# Reshaping a minibinder against dihydroneopterin aldolase

The target was dihydroneopterin aldolase from Candidatus Bathyarchaeota.

Target sequence: MGRIDPAKKYFDPSITDRERAIFEGGITLGAIYHQFVGIPITKNKKLAKILEKVITETMKIQPYKTDVKVRINLKKLKKSGKTPYSYETLKGEHLDVKVKTSYGKAKAILRMRYIPKLNYTLMYVEKVTPKKP

Starting binder: SKELEEFLSKFKDDKARKLVKIIMAAIEEGNEEKLIAAIRKAAQELGGDKELFKELFKFVQKQMKENQ

Here is the predicted structure of the unmutated complex.
């Protein structure tokens, strides 16, 4: 992976494998948000599962991703009523995403999920290994 | 069929129309893997046109409900 990364020369030479793994995970979280937030959704569980798999499969093919898990929380749609013709749009608050990346010897876990105490959807680094020396 | 042809007329690109046809075939066959793959490819091909992708996904939802 590191020996066949032709893009490495464009990065600041001080960027560590840890920082690269985090950066690549951030790209994926941003891509999920940008590409899928705003599409229409309903409370149909079967369609939600299909969308989860579409997002997962689309993002897993990007470089350095070792796992992408997506869940769509339909419970947030209760405020819009229960009519199937009252289409809501996918929002960040509906998404619960975990992205795992690997670059060189570094691995990162990033999340995008709604945080009730903060009342918004947070994208953050949950864990990175190895720990700093 | 007539509903499909009307929807296809919204697309100017032959790649997009082929993807819609693949999606429809997958829905009719009940082939979930084929459906996911076709929608994934549509996300790659139509990603720059968010409005058209939203219309596609709305159409898919309608067609899947009618096939229940």
């Amino acid at each position: 992976m590191g020996r066949i990364d032709p893009a490495k020369k464009y990065f600041d030479p001080s960027i560590t494998d840890r920082e690269r793994a985090i950066f690549e995970g951030g790209i994926t979280l941003g891509a999920i948000y940008h590409q899928f937030v705003g599409i229409p959704i309903t409370k149909n569980k079967k369609l939600a599962k299909i969308l989860e798999k579409v997002i997962t499969e689309t993002m897993k093919i990007q470089p350095y991703k070792t796992d992408v898990k997506v869940r769509i929380n339909l419970k947030k749609l209760k405020k819009s009523g229960k009519t199937p013709y009252s289409y809501e749009t996918l929002k960040g608050e509906h998404l619960d995403v975990k992205v795992k990346t690997s670059y060189g010897k570094a691995k990162a876990i990033l999340r995008m999920r709604y945080i009730p105490k903060l009342n918004y959807t947070l994208m953050y680094v949950e864990k990175v290994t190895p720990k700093k020396p | 069929s007539k509903e499909l042809e009307e929807f296809l007329s919204k697309f100017k690109d032959d790649k997009a129309r082929k993807l819609v046809k693949i999606i429809m075939a997958a829905i009719e066959e009940g082939n979930e893997e084929k459906l996911i793959a076709a929608i994934r490819k549509a996300a790659q091909e139509l990603g720059g046109d968010k409005e058209l992708f939203k219309e596609l996904f709305k159409f898919v939802q309608k067609q899947m409900k009618e096939n229940q």

All structures and outcomes here were computed predictions, and none was tested by experiment.

## Helix 4 and the binder's tail

The first candidate, bearing K62D/K65E in helix 4, was predicted to engage the target more tightly than the starting binder did. Position 62 had no lasting contact before or after, while position 65 went from grazing target P84 to grazing target T42 and L47. Such faint contacts did not explain the gain, though the shift toward negative charge may have helped. Both replacements entered the parent sequence, the best design so far and the basis for the next candidate.

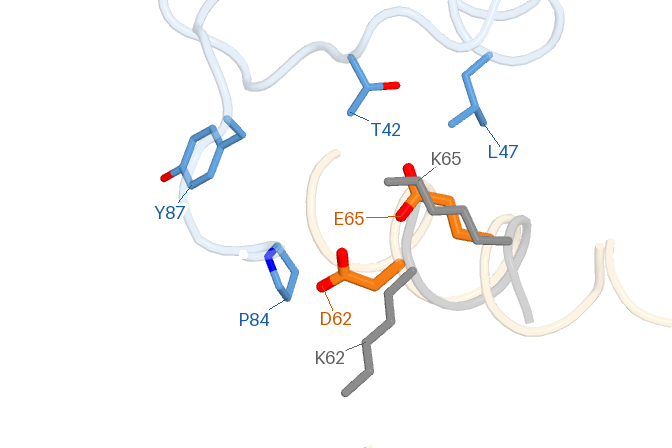
K62D/K65E, with old side chains in gray, new ones in orange, and target T42, L47, P84 and Y87 in blue. Here and below, any dashes link polar atoms that lie close in one sampled model; the discussion ignores those that don't recur across predictions.

M64S gave a worse predicted binder and was dropped. Methionine had rested against target L47 and I50, whereas serine reached only L47. Binder I36 picked up I50, but apparently this did not compensate for losing the long nonpolar side chain in this background.

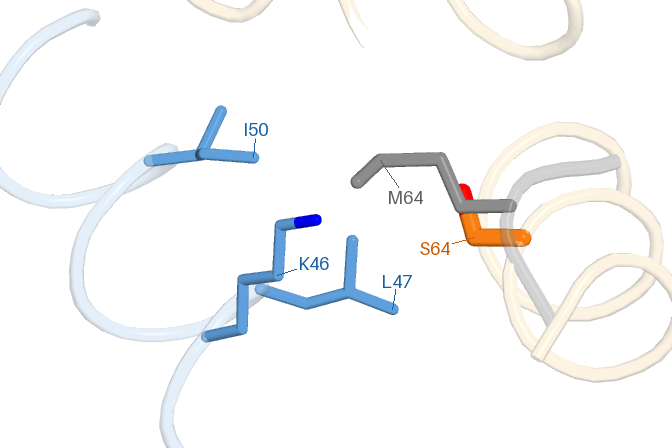
M64S beside target K46, L47 and I50.

Following K58W, the binder was expected to hold the target less tightly, so lysine stayed. Tryptophan kept the lysine's contact with target P40 and added K82, T83 and Y87. The wider footprint did not account for the loss; the ring's bulk or the missing charge may have carried a cost.

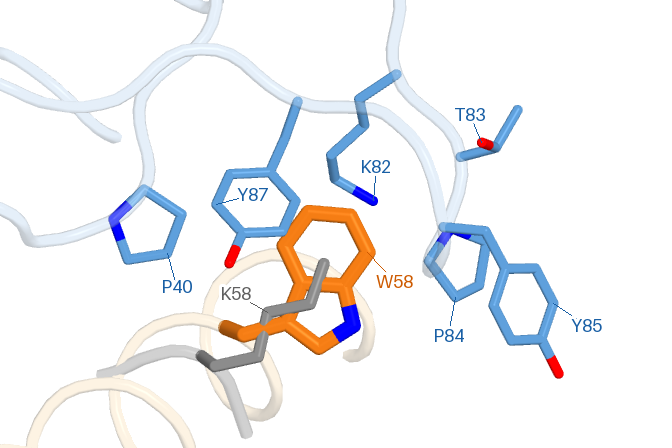
K58W with target P40, K82, T83, P84, Y85 and Y87.

The Q61I variant's computed affinity was higher than that of the parent sequence, and it was adopted. Glutamine had hydrogen-bonded to the backbone of target P40 and leaned on L47. Isoleucine gave up the bond and packed against both residues, suggesting that nonpolar contact suited this patch better. Binder F57 also gained contact with target P40, and the backbone of binder A43 formed a hydrogen bond to target Q35.

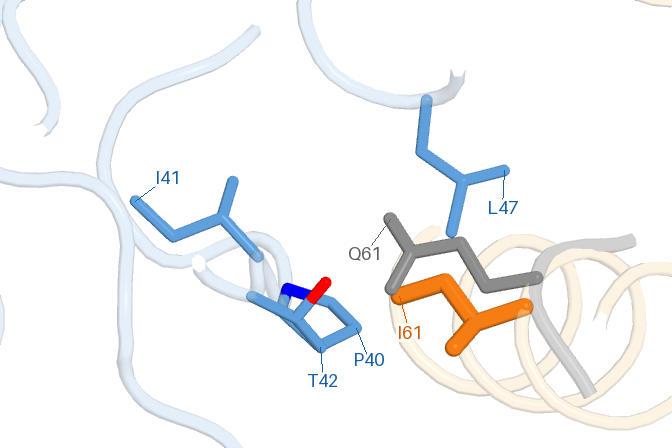
Q61I among target P40, I41, T42 and L47.

In the predictions, the Q68S variant seemed to bind about as strongly as the parent sequence. The terminal glutamine had only brushed target N44, so little was lost when serine made no stable contact. The replacement was not kept.

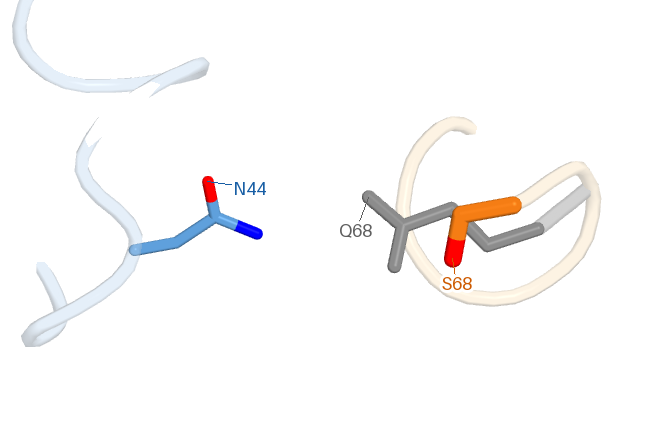
Q68S near target N44.

## Helix 3 and its partners in helix 4 and the tail

The candidate bearing I36Q/K58Y was modelled as engaging the target less tightly and was set aside. Binder I36 had lain against target K53 and V54; glutamine touched I50 and K53 and hydrogen-bonded to E57, but left V54. Tyrosine 58 met target P40 and Y87, as lysine had. Despite some new contacts elsewhere, binder E32 lost its salt bridge to target K53, and binder R40 and M64 parted from target T58 and I50, respectively. A polar group on a nonpolar patch, another aromatic ring at 58, or both could have been responsible.

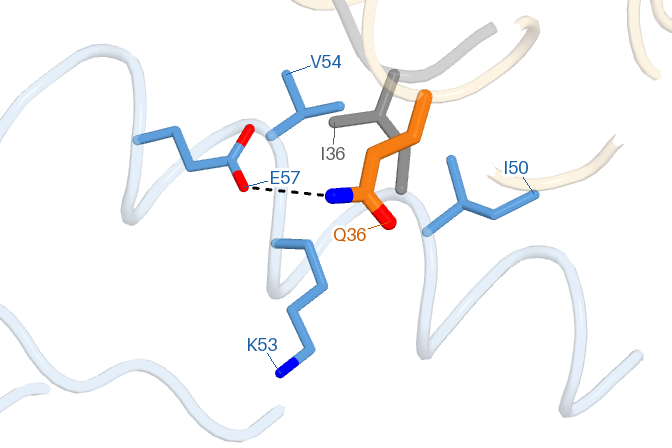
I36Q facing target I50, K53, V54 and E57.

I36V/F53M made a better predicted binder and became the parent sequence. Valine retained target K53 and V54 and added I50. Methionine 53 touched only target F36, where phenylalanine had also reached Q35 and I39. Binder A43 lost its hydrogen bond, and binder K58 left target P40. A smaller or more flexible hydrophobic side chain may have let the helices settle better, but neither replacement was tested alone.

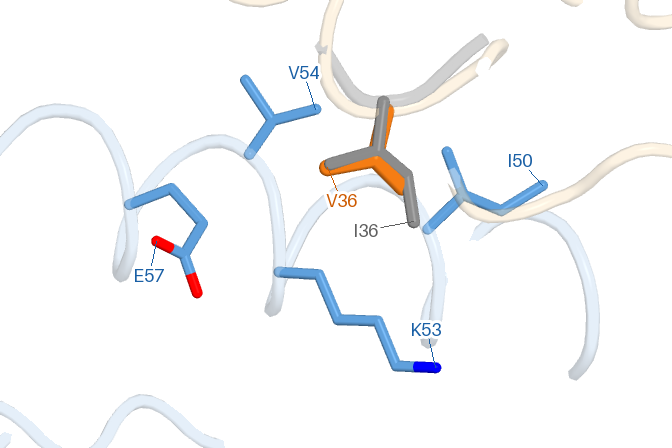
I36V facing target I50, K53, V54 and E57.

With Q68S tried on this new background, the binder was expected to hold on about as tightly as before. Glutamine's glancing contact, now with target K46, disappeared, as did the contact between binder K54 and target G38. The parent sequence kept Q68.

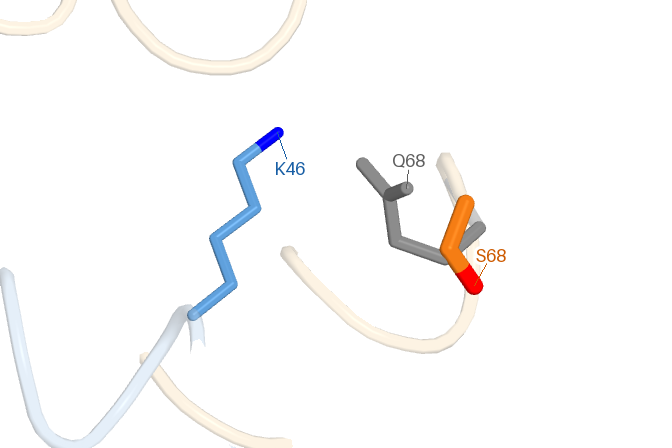
Q68S near target K46.

For the R40A variant, predicted affinity was higher than for the parent sequence, and alanine was carried forward. It sat against target E57 and T58, as arginine had. Binder Q44 now packed against target T58 and hydrogen-bonded to its backbone, while binder A43 recovered its bond to target Q35. Arginine had formed no salt bridge with target E57, and removing its bulk plausibly let helix 3 lie closer. Meanwhile, binder M64 lost target K46 and I50.

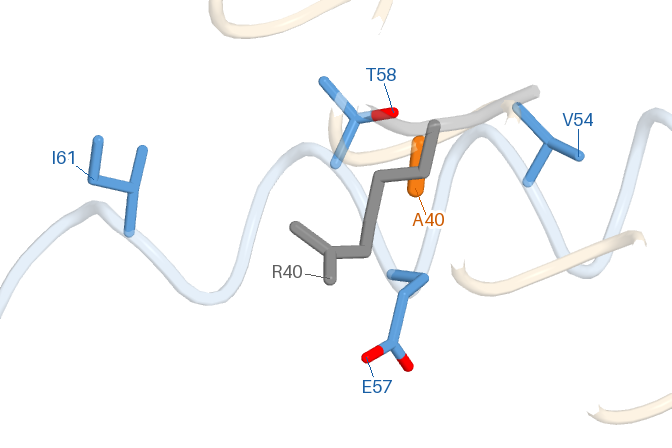
R40A with target V54, E57, T58 and I61.

## The ends and edges of the two helices

The K50M/M64S variant appeared in the predictions to bind about as strongly as the parent sequence, and it was not adopted. Binder K50 had hydrogen-bonded to the backbone of target H34 and V37; methionine, whose side chain cannot donate such bonds, lay against target Q35. At position 64, both old and new side chains touched target L47. Serine may have cost less this time because M64 had already lost target I50, although the replacements could also have offset each other.

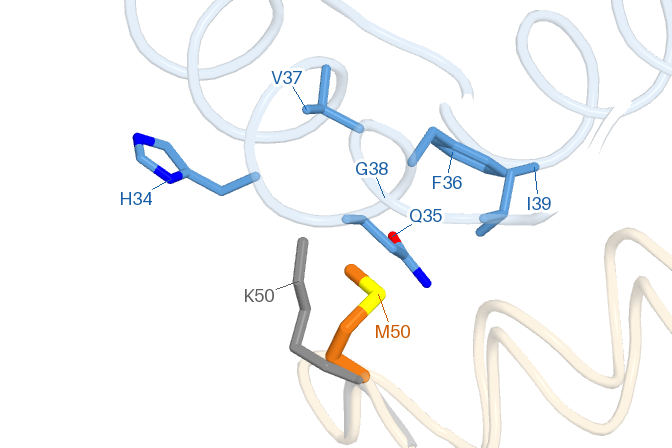
K50M alongside target H34, Q35, F36, V37, G38 and I39.

The binder bearing A43V was computed to engage the target about as tightly as the parent sequence, which stayed in place. Valine met target T58, but the backbone hydrogen bond to target Q35 went. Binder Q44, M53 and F57 also lost packing against target T58, Q35 and V54, respectively, while binder M64 regained target K46. The gains and losses seemed to cancel.

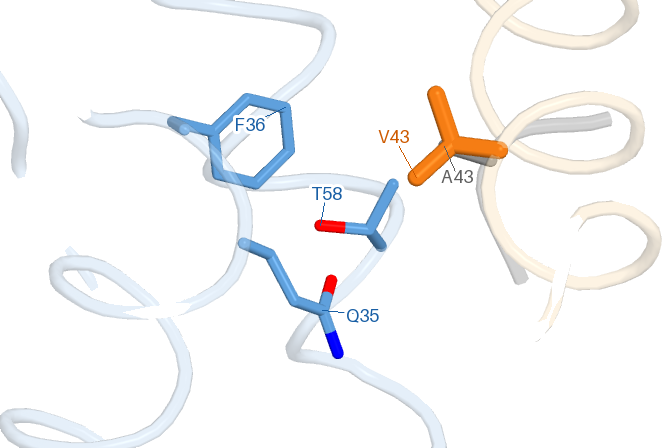
A43V with target Q35, F36 and T58.

E33K/M64S brought no real change in predicted binding and was left behind. Position 33 made no persistent contact with either charge, and serine 64 preserved the contact with target L47. This again suggested that methionine's length had become dispensable.

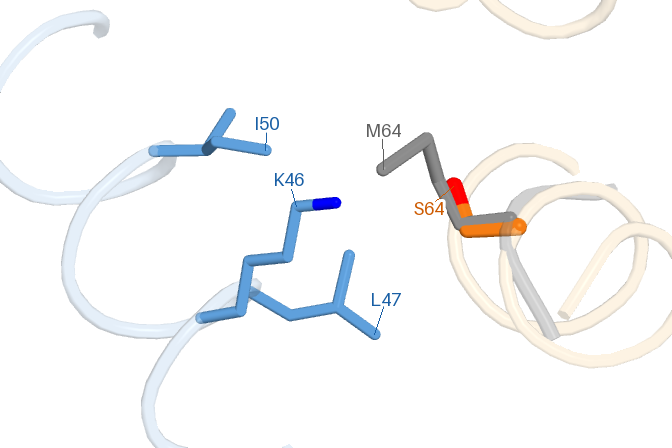
M64S beside target K46, L47 and I50.

Following E33K alone, the binder was expected to bind about as tightly as the parent sequence, so E33 remained. Neither side chain engaged the target steadily. The result made it unlikely that E33K had masked a penalty from M64S in the previous candidate.

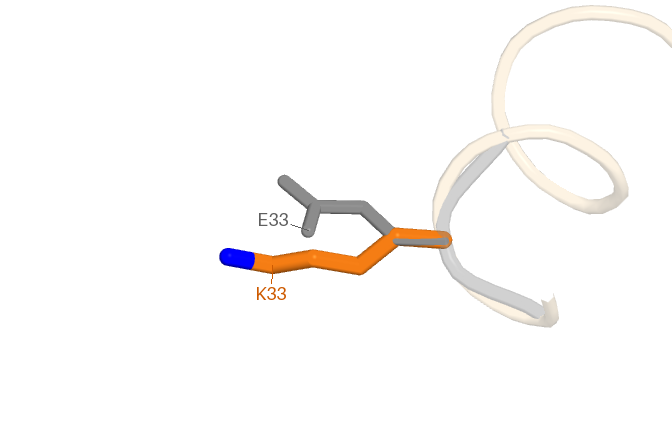
E33K, with no target residue close enough to be drawn.

The modelled affinity of Q44I/Q68S was about the same as that of the parent sequence, and neither replacement was kept. Isoleucine 44 still lay against target T58 and I61 but could not make glutamine's hydrogen bond, and binder A40 lost target T58. Serine 68 dropped a faint touch on target N44. Since Q68S had been neutral alone, nonpolar packing at 44 probably made up for the missing bond.

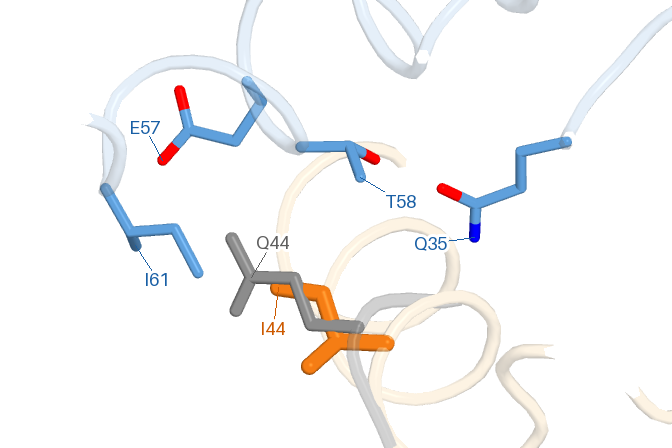
Q44I with target Q35, E57, T58 and I61.

As modelled, A43L/D62E seemed to bind about as strongly as the parent sequence and was passed over. Leucine reached target F36, but position 43 lost its bond to target Q35, and binder A40 and Q44 came away from target T58. Binder D62, which by now hydrogen-bonded to target Y87, gave way to a glutamate that merely skimmed P84 and Y87. New packing, including binder M64 against target K46 and I50, may have balanced the lost bonds.

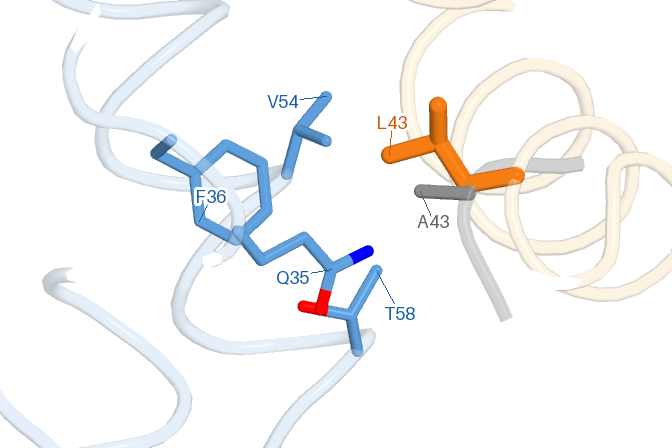
A43L with target Q35, F36, V54 and T58.

The candidate bearing E32L/K58R was predicted to engage the target about as tightly as the parent sequence, which was retained. Leucine kept glutamate's contact with target I50 but gave up the salt bridge to K53. Arginine rested on target Y87 just as lysine had, preserving the positive charge. The salt bridge therefore looked nonessential, at least in this pairing.

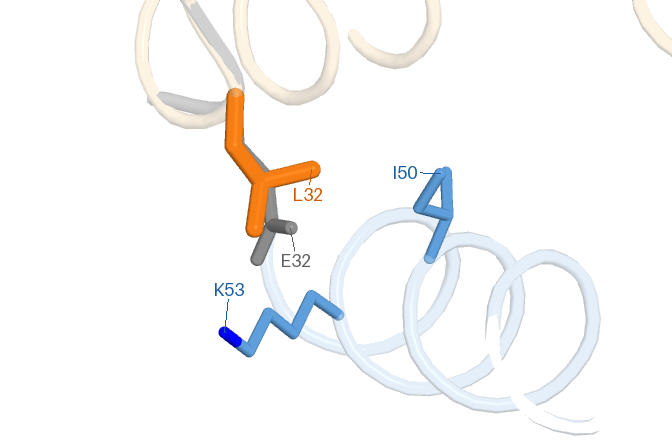
E32L beside target I50 and K53.

A40N/D62V produced a far worse predicted binder and was rejected. Where alanine had sat against target E57 and T58, asparagine pressed on V54 and hydrogen-bonded to T58. Binder A43 lost its bond to target Q35, and binder Q44 lost both its bond and its packing at target T58. Valine 62 only grazed target Y87, with no hydrogen bond. The changes around position 40 largely reversed those seen with R40A, suggesting that bulk had again displaced helix 3, though D62V may have shared the blame.

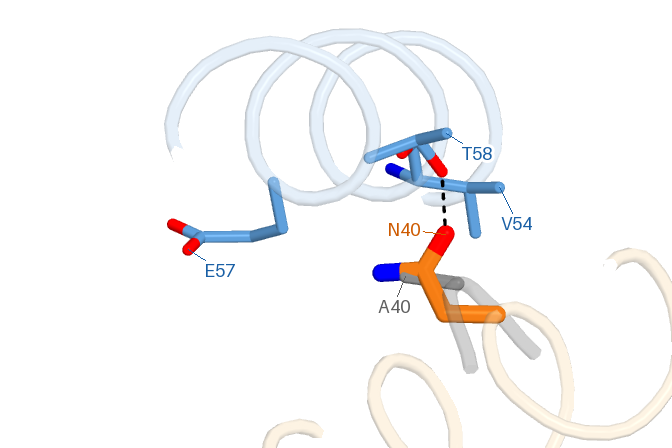
A40N with target V54, E57 and T58.

## The whole interface

The best design was the candidate that introduced R40A. It carried I36V/R40A/F53M/Q61I/K62D/K65E and was predicted to bind far better than the starting binder.

Final sequence: SKELEEFLSKFKDDKARKLVKIIMAAIEEGNEEKLVAAIAKAAQELGGDKELMKELFKFVIDQMEENQ

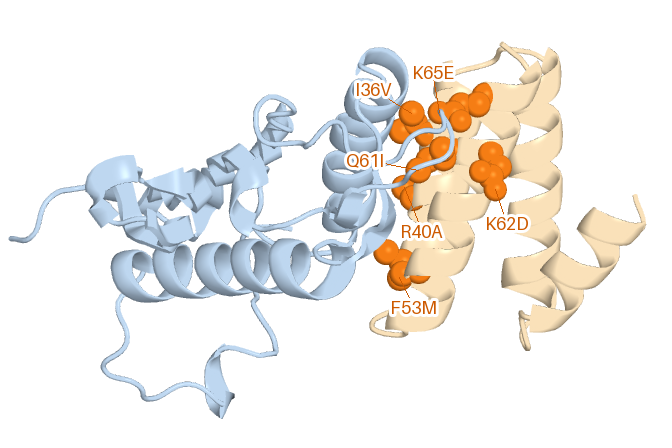
The final complex, with the target in pale blue, the binder in pale orange and the side chains that differ from the start as orange spheres.

The predictions favored a hydrophobic center of modestly sized side chains. On helix 3, binder V36 and I39 covered target V54. On helix 4, binder M53 and F57 covered target F36 and I39, while binder I61 suited the patch around target P40 and L47 better than glutamine did. Binder I39 and F57 were never varied, so their importance rested on contacts alone.

Around that center, the predictions favored a small residue at binder position 40, accompanied by hydrogen bonds from binder A43 and Q44 to target Q35 and T58. They also preferred the acidic pair at binder positions 62 and 65 to the original lysines. Binder positions 32, 33, 43, 44, 50 and 68 tolerated the replacements tried without improving. The choices to avoid were tryptophan at 58 and shortening M64 while it still reached target I50. On the weaker evidence of paired replacements, the predictions also disfavored tyrosine at 58, polar amides at 36 and 40, and valine at 62.